Scientist: The target is YhcF, a GntR-family DNA-binding transcriptional regulator from Actinomycetes.

Target sequence: MFDDRSPIYRQIAEHIKADVLSEALKGDEQVMSTNQYAAFYRINPATAAKAFQQLVDEGVLYKKRGIGMFVSPDARDALRAGRREGFFTDVVDPMVNEAKAIGISLDDVIERIKGEM

Starting binder: MERAFRRALRRYDRLNDEFWRRYGDLPDAAYVEIADGADTPAGRLDRRQQAAYRRLNRELRRYLASQ

The predicted pose of the binder on its target:
Amino acid sequence: MFDDRSPIYRQIAEHIKADVLSEALKGDEQVMSTNQYAAFYRINPATAAKAFQQLVDEGVLYKKRGIGMFVSPDARDALRAGRREGFFTDVVDPMVNEAKAIGISLDDVIERIKGEM
Amino acid sequence: MERAFRRALRRYDRLNDEFWRRYGDLPDAAYVEIADGADTPAGRLDRRQQAAYRRLNRELRRYLASQ
């Protein structure tokens, strides 16, 4: 189910990227067509088409004319590299700032992290 | 709150069914133009459906919070 905090097409694109990162979608695997995806999630095909076009523009998907769309073979490595490069600024720093803002001690955060390792 | 959620769901379903009925057989390039805000009947219907979806999500959250 999609939330209302960001455009639906962006949420679709992020779901597919997550599937590529986790290898639920593998390189050169064919993905659902625009209309299949839209019908499955009960959204209109314009929303799905915009999401898939964004993924093509980003190099995560590629088109085979007349056949469909496929996961780019280098997509996972490229997504991983980009996520690693931004990890501290995009994930860690905001988490630390939120913890400070709501009064969670950094010691408690560290202990939680150690428990997951 | 259930009544408001059910009305929002029915409106979303009607608009989604109308979009599929009228515009369900277009090439992807046309759909991208629609999603990019084309000032056409299809673009206007798409925007109405997006607004109905946002209303549906608000009503769903309100309903779940009341359980």

Colleague: Every structure and binding effect we discuss is computed, not measured.

Scientist: Take a binder with isoleucine in place of Val32, arginine in place of Gln50 and isoleucine in place of Arg61. Where does it land relative to the starting sequence?

Colleague: Far below it in predicted binding. Originally, Val32 rests against target Ala49 and Gln53, Gln50 hydrogen-bonds to target Thr47, and Arg61 forms a salt bridge with target Asp4. Isoleucine cannot keep that charge pair, which may matter, but the variant has no reliable modelled pose. The start remains our parent sequence.

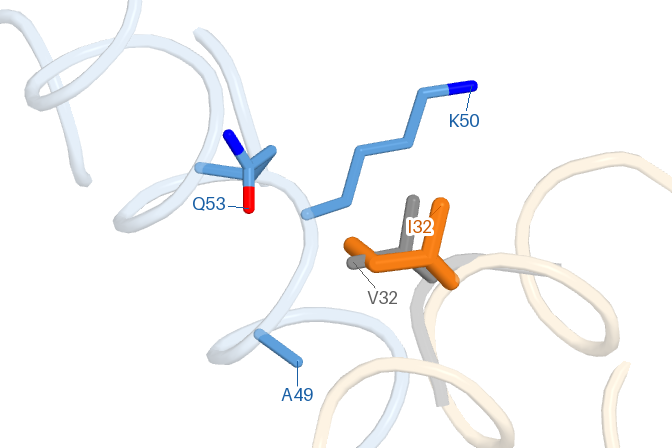
Isoleucine in place of binder Val32 near target Ala49, Lys50 and Gln53, with the old side chain gray, the new one orange and target residues blue. Throughout, dashed lines are the polar contacts of just the one model drawn; a bond that most other predictions lack is treated as absent in the text.

Scientist: I need a binder at least as good as the parent sequence. Does phenylalanine in place of Trp20, with leucine in place of Tyr31 and tryptophan in place of Arg54, clear that bar?

Colleague: No, it is predicted to fall short. In the first helix, Trp20 covers target Asn35, Ala38, Ala39 and Pro45 and hydrogen-bonds to the target's Ile43 backbone. Phenylalanine, smaller and lacking a donor, keeps only Ala39 and Pro45. That may explain the decline, since Leu31 retains tyrosine's contacts and Trp54 adds packing.

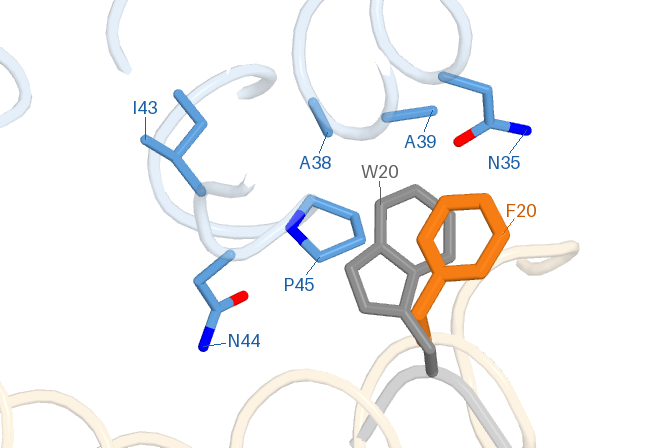
Phenylalanine in place of binder Trp20, with target Asn35, Ala38, Ala39, Ile43 and Pro45.

Scientist: Do glycine in place of Tyr12, leucine in place of Arg58 and alanine in place of Leu60 make the binder weaker?

Colleague: Yes, much weaker in the prediction, with no dependable pose. In the parent sequence, Tyr12 hydrogen-bonds to the target's Arg42 backbone, Arg58 grazes target Asp4, and Leu60 meets target Met1. Glycine removes the tyrosine side chain and may also destabilize the first helix.

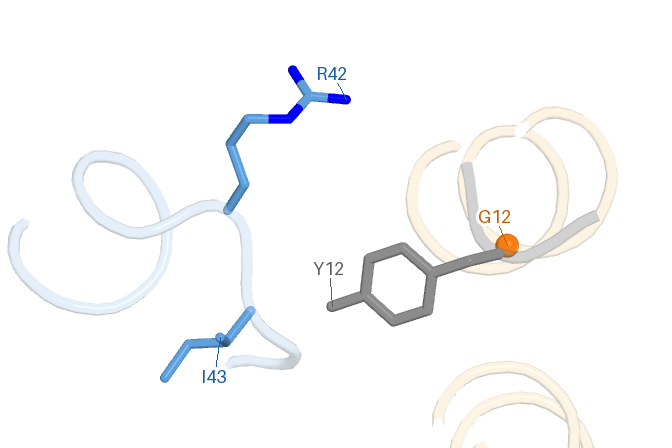
Glycine in place of binder Tyr12, with target Arg42 and Ile43.

Scientist: Does the binder tolerate leucine in place of Phe5, phenylalanine in place of Trp20 and leucine in place of Tyr31 without losing affinity?

Colleague: No, predicted affinity drops. Position 5 makes no lasting target contact either way, and Leu31 still meets target Pro45, Ala46 and Ala49. Phe20 again loses target Asn35 and Ile43, while binder Asn16 loses its hydrogen bond to the target's Ile43-adjacent backbone at Asn44. Suspicion falls on Phe20, though Leu31 accompanies it both times.

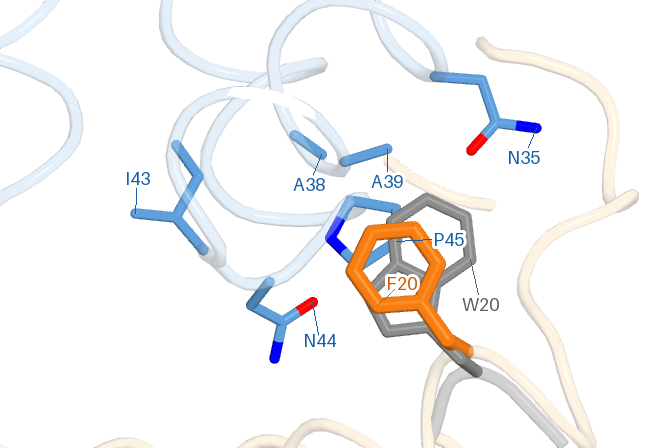
Phenylalanine in place of binder Trp20, with target Asn35, Ala38, Ile43 and Asn44.

Scientist: Is binding preserved, improved or reduced with leucine in place of binder Asn16, histidine in place of Phe19 and tyrosine in place of Arg58?

Colleague: Sharply reduced, as modelled. Leucine's side chain cannot reproduce Asn16's hydrogen bond, and histidine is more polar than Phe19, which lies against target Asn44 and Pro45. Either could hurt, but no trustworthy complex emerges to show how.

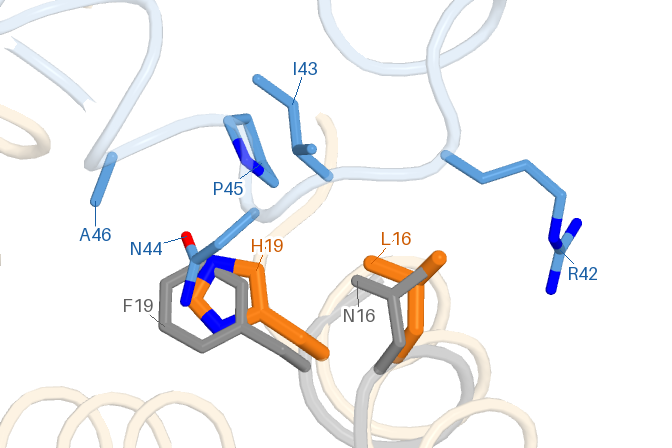
Leucine and histidine in place of binder Asn16 and Phe19, with target Arg42 through Ala46.

Scientist: Evaluate tyrosine in place of Asn16 with isoleucine in place of Tyr23: better binder, worse or equivalent?

Colleague: A far worse predicted binder, with uncertain placement. Tyr23 only brushes target Pro45, so I suspect position 16, where tyrosine may be too bulky to fit beside the target backbone.

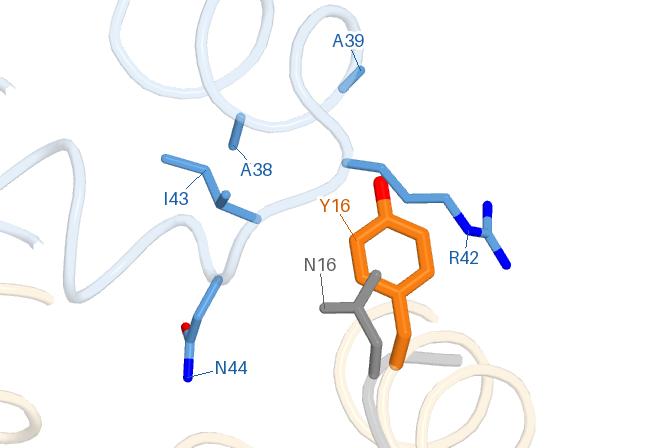
Tyrosine in place of binder Asn16, with target Arg42, Ile43 and Asn44.

Scientist: Where does a variant with arginine in place of Tyr31, glycine in place of Ala35 and leucine in place of Asn57 land?

Colleague: Far below the parent sequence in computed binding. The substitutions alter the second helix, where Tyr31 meets target Pro45, Ala46 and Ala49, and Ala35 meets target Ala46 and Lys50. They also remove the Asn57 amide that bonds to the target's Phe2 backbone. Without a credible pose, the cause stays open.

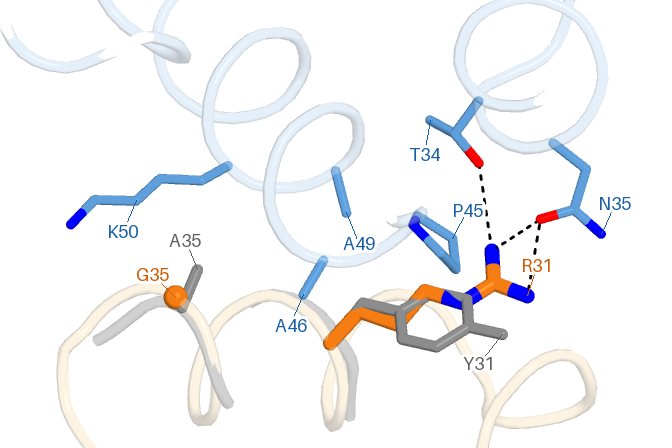
Arginine and glycine in place of binder Tyr31 and Ala35, with target Pro45, Ala46, Ala49 and Lys50.

Scientist: Does serine in place of Phe19, with glutamate in place of Asp28 and asparagine in place of Arg54, at least match the parent sequence?

Colleague: No, it is predicted to fall far short, and its position is unresolved. Serine lacks Phe19's packing surface. Glutamate keeps Asp28's charge, but its extra length might spoil the hydrogen bond to target Thr34.

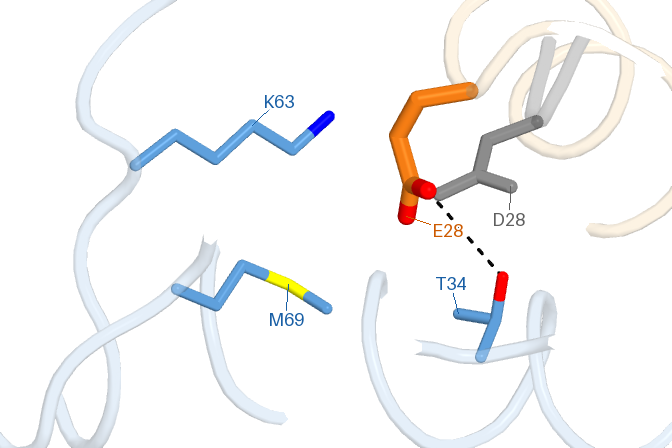
Glutamate in place of binder Asp28, with target Thr34, Lys63 and Met69.

Scientist: Do phenylalanine in place of Trp20 and methionine in place of Gln49 weaken the binder?

Colleague: Yes, greatly, according to the prediction, which yields no reliable pose. The original side chains hydrogen-bond to target Ile43 and Asn44 respectively, and nonpolar replacements plausibly leave those partners unsatisfied.

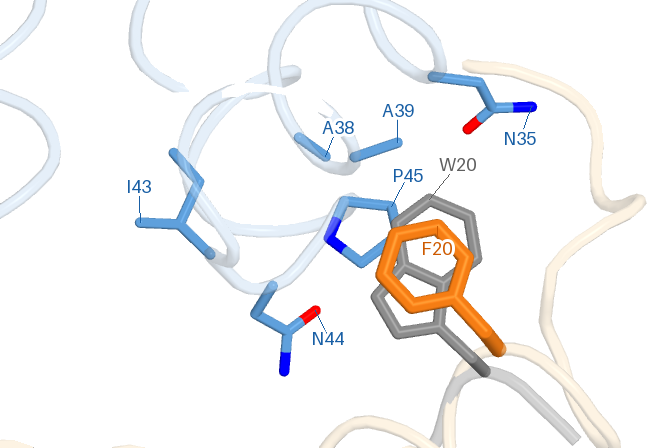
Phenylalanine in place of binder Trp20, with target Ala39, Ile43, Asn44 and Pro45.

Scientist: Are serine in place of binder Asp13 and glycine in place of Asn16 tolerated?

Colleague: No, much of the predicted affinity is lost, along with a clear pose. Asp13 has no persistent target contact, so the likelier cause is glycine, which deletes Asn16's amide and may loosen the helix.

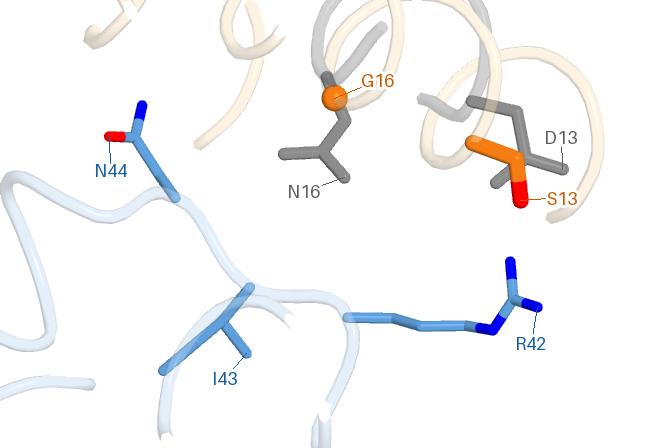
Serine and glycine in place of binder Asp13 and Asn16, with target Arg42, Ile43 and Asn44.

Scientist: Is binding preserved, improved or reduced with asparagine in place of binder Asp36 and histidine in place of Tyr53?

Colleague: Improved, in the prediction. Asn36 turns a salt bridge with target Lys50 into a hydrogen bond. In the third helix, His53 keeps target Phe2 and Ile8 and adds Ile43, while binder Arg58 settles against target Asp4. Binder positions 53 and 57 both lose hydrogen bonds to the Phe2 backbone, so better packing may outweigh them. This becomes the parent sequence.

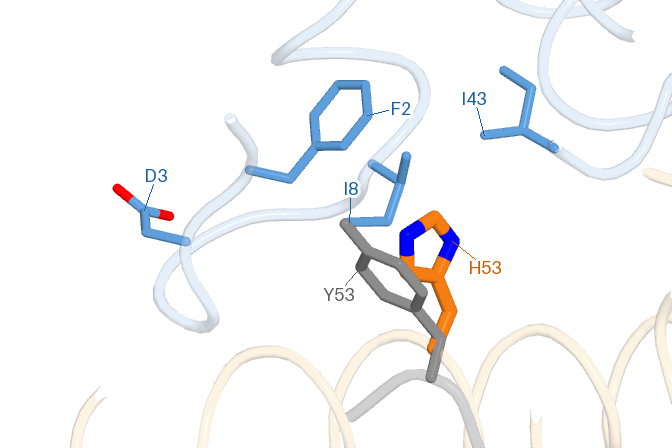
Histidine in place of binder Tyr53, with target Phe2, Ile8 and Ile43.

Scientist: Evaluate lysine in place of Tyr31 with histidine in place of Asp46: better binder, worse or equivalent?

Colleague: About equivalent, as computed. Lys31 gives up target Ala49 but hydrogen-bonds to target Asn35. His46 lies against target Asn44 and bonds to Thr47, whereas aspartate bonds to Asn44. Binder Asp13 gains a salt bridge with target Arg42, but binder Asn16 and Trp20 lose their bonds to the target backbone. The changes seem to cancel, and the parent sequence stays.

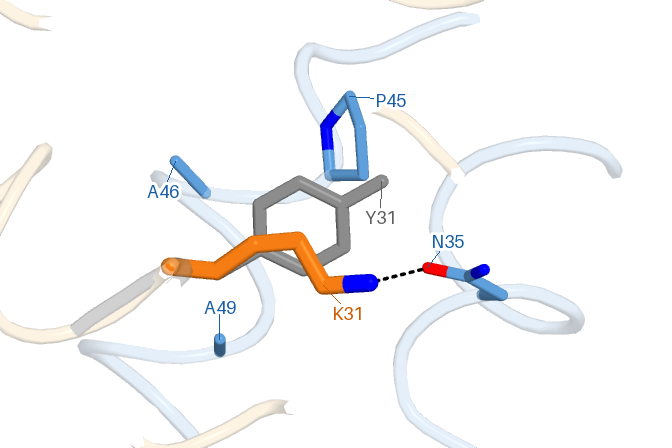
Lysine in place of binder Tyr31, with target Asn35, Pro45, Ala46 and Ala49.

Scientist: Where does lysine in place of Tyr31, with glycine in place of Ala35 and leucine in place of Asn57, land relative to the parent sequence?

Colleague: Above it in predicted binding, so all three carry forward. Lys31 bonds to target Asn35 while lying along Pro45 and Ala46. Gly35 sheds packing but keeps its backbone bond to target Lys50. Leu57 retains contact with target Phe2, Asp3 and Asp4, without asparagine's bond to the Asp3 backbone, and binder His53 leaves Phe2. These contacts don't readily explain the gain. Gly35 and Leu57 also appear in the much poorer Arg31 variant, so position 31 or the changed parent sequence may make the difference.

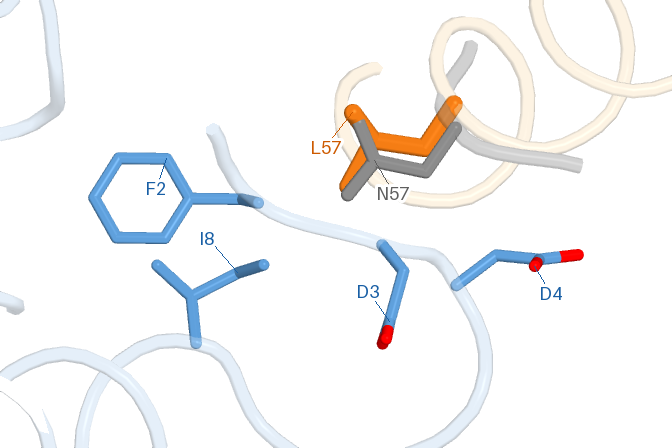
Leucine in place of binder Asn57, with target Phe2, Asp3, Asp4 and Ile8.

Scientist: Is a variant with lysine in place of Arg54, glutamate in place of Leu57 and histidine in place of Arg61 at least as good?

Colleague: No, its modelled binding falls short. Target Asp4 loses a backbone hydrogen bond from Arg54 and its salt bridge with Arg61. Glu57 and His61 both bond to the target's Phe2 backbone, but removing positive charge and adding negative charge probably suits this acidic loop poorly.

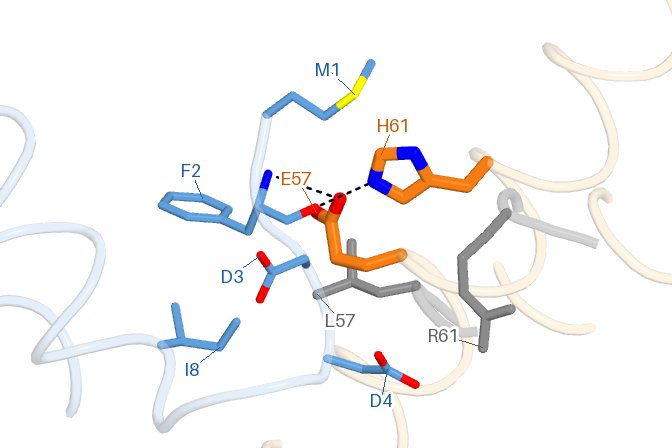
Glutamate and histidine in place of binder Leu57 and Arg61, with target Met1 through Asp4.

Scientist: Do asparagines in place of Gly24 and Asp28 make the binder weaker?

Colleague: Yes, far weaker by prediction, with no convincing pose. Gly24 sits in a loop and bonds through its backbone to target Asn35, perhaps using a shape that favors glycine. Neutralizing Asp28 may also weaken its bond to target Thr34.

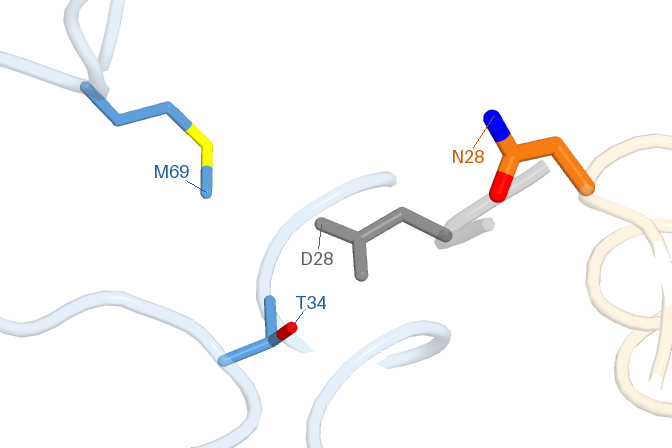
Asparagine in place of binder Asp28, overlaid on the parent sequence's pose, with target Thr34 and Met69.

Scientist: Are histidine in place of binder Asp46, threonine in place of Gln49 and aspartate in place of Gln50 tolerated?

Colleague: Yes, and predicted affinity even improves, so they are kept. His46 nestles against target Asn44 and Ala46 and bonds to Thr47, which Asp50 now scarcely reaches. His46 and Thr49 touch Asn44 without their predecessors' hydrogen bonds to it. Instead, binder Tyr12 bonds to its backbone and binder Asn16 to its side chain, although binder Asn16 and Trp20 lose their bonds to the target backbone. The benefit may come from this rearrangement as a whole.

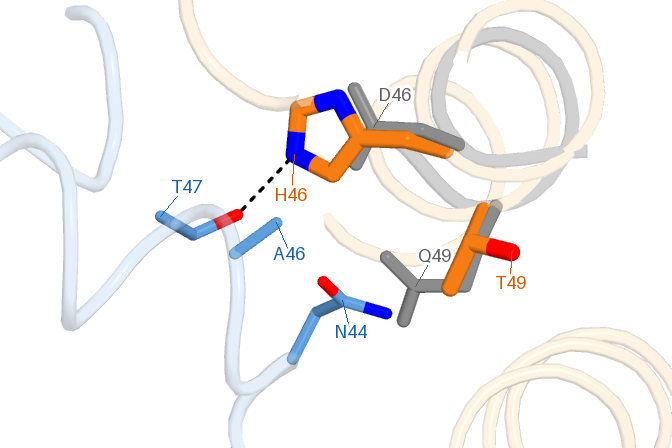
Histidine and threonine in place of binder Asp46 and Gln49, with target Asn44, Ala46 and Thr47.

Scientist: Which design is best overall?

Colleague: That variant, carrying Lys31, Gly35, Asn36, His46, Thr49, Asp50, His53 and Leu57. It has a confidently modelled interface and is predicted to bind far better than the start.

Final binder: MERAFRRALRRYDRLNDEFWRRYGDLPDAAKVEIGNGADTPAGRLHRRTDAAHRRLLRELRRYLASQ

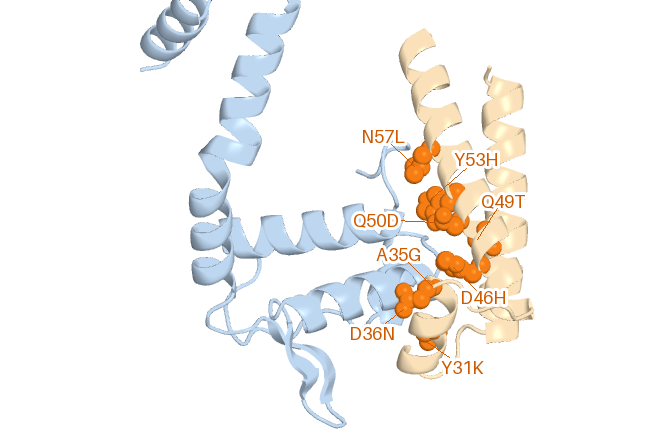
The final complex, with the target pale blue, the binder pale orange and side chains that differ from the start as orange spheres.

Scientist: What does this target want from a binder?

Colleague: The predictions favor surrounding target Arg42 through Thr47 with packing and hydrogen bonds, although grouped substitutions make each position's role an inference. The binder's first helix supplies aromatics at 12 and 19, asparagine at 16 and tryptophan at 20, joined by His46 and Thr49 from the third. Binder Gly24, Asp28 and Lys31 offer hydrogen bonds to target Thr34 and Asn35, while binder Val32 and Ile34 add nonpolar contact. Near the target's amino terminus, the favored binder has a compact ring at 53, leucine at 57 and arginines at 54, 58 and 61.

The predictions argue against replacing binder Asn16, shrinking the aromatics at 12, 19 and 20, disturbing Gly24 and Asp28, or making the surface facing target Asp3 and Asp4 more negative.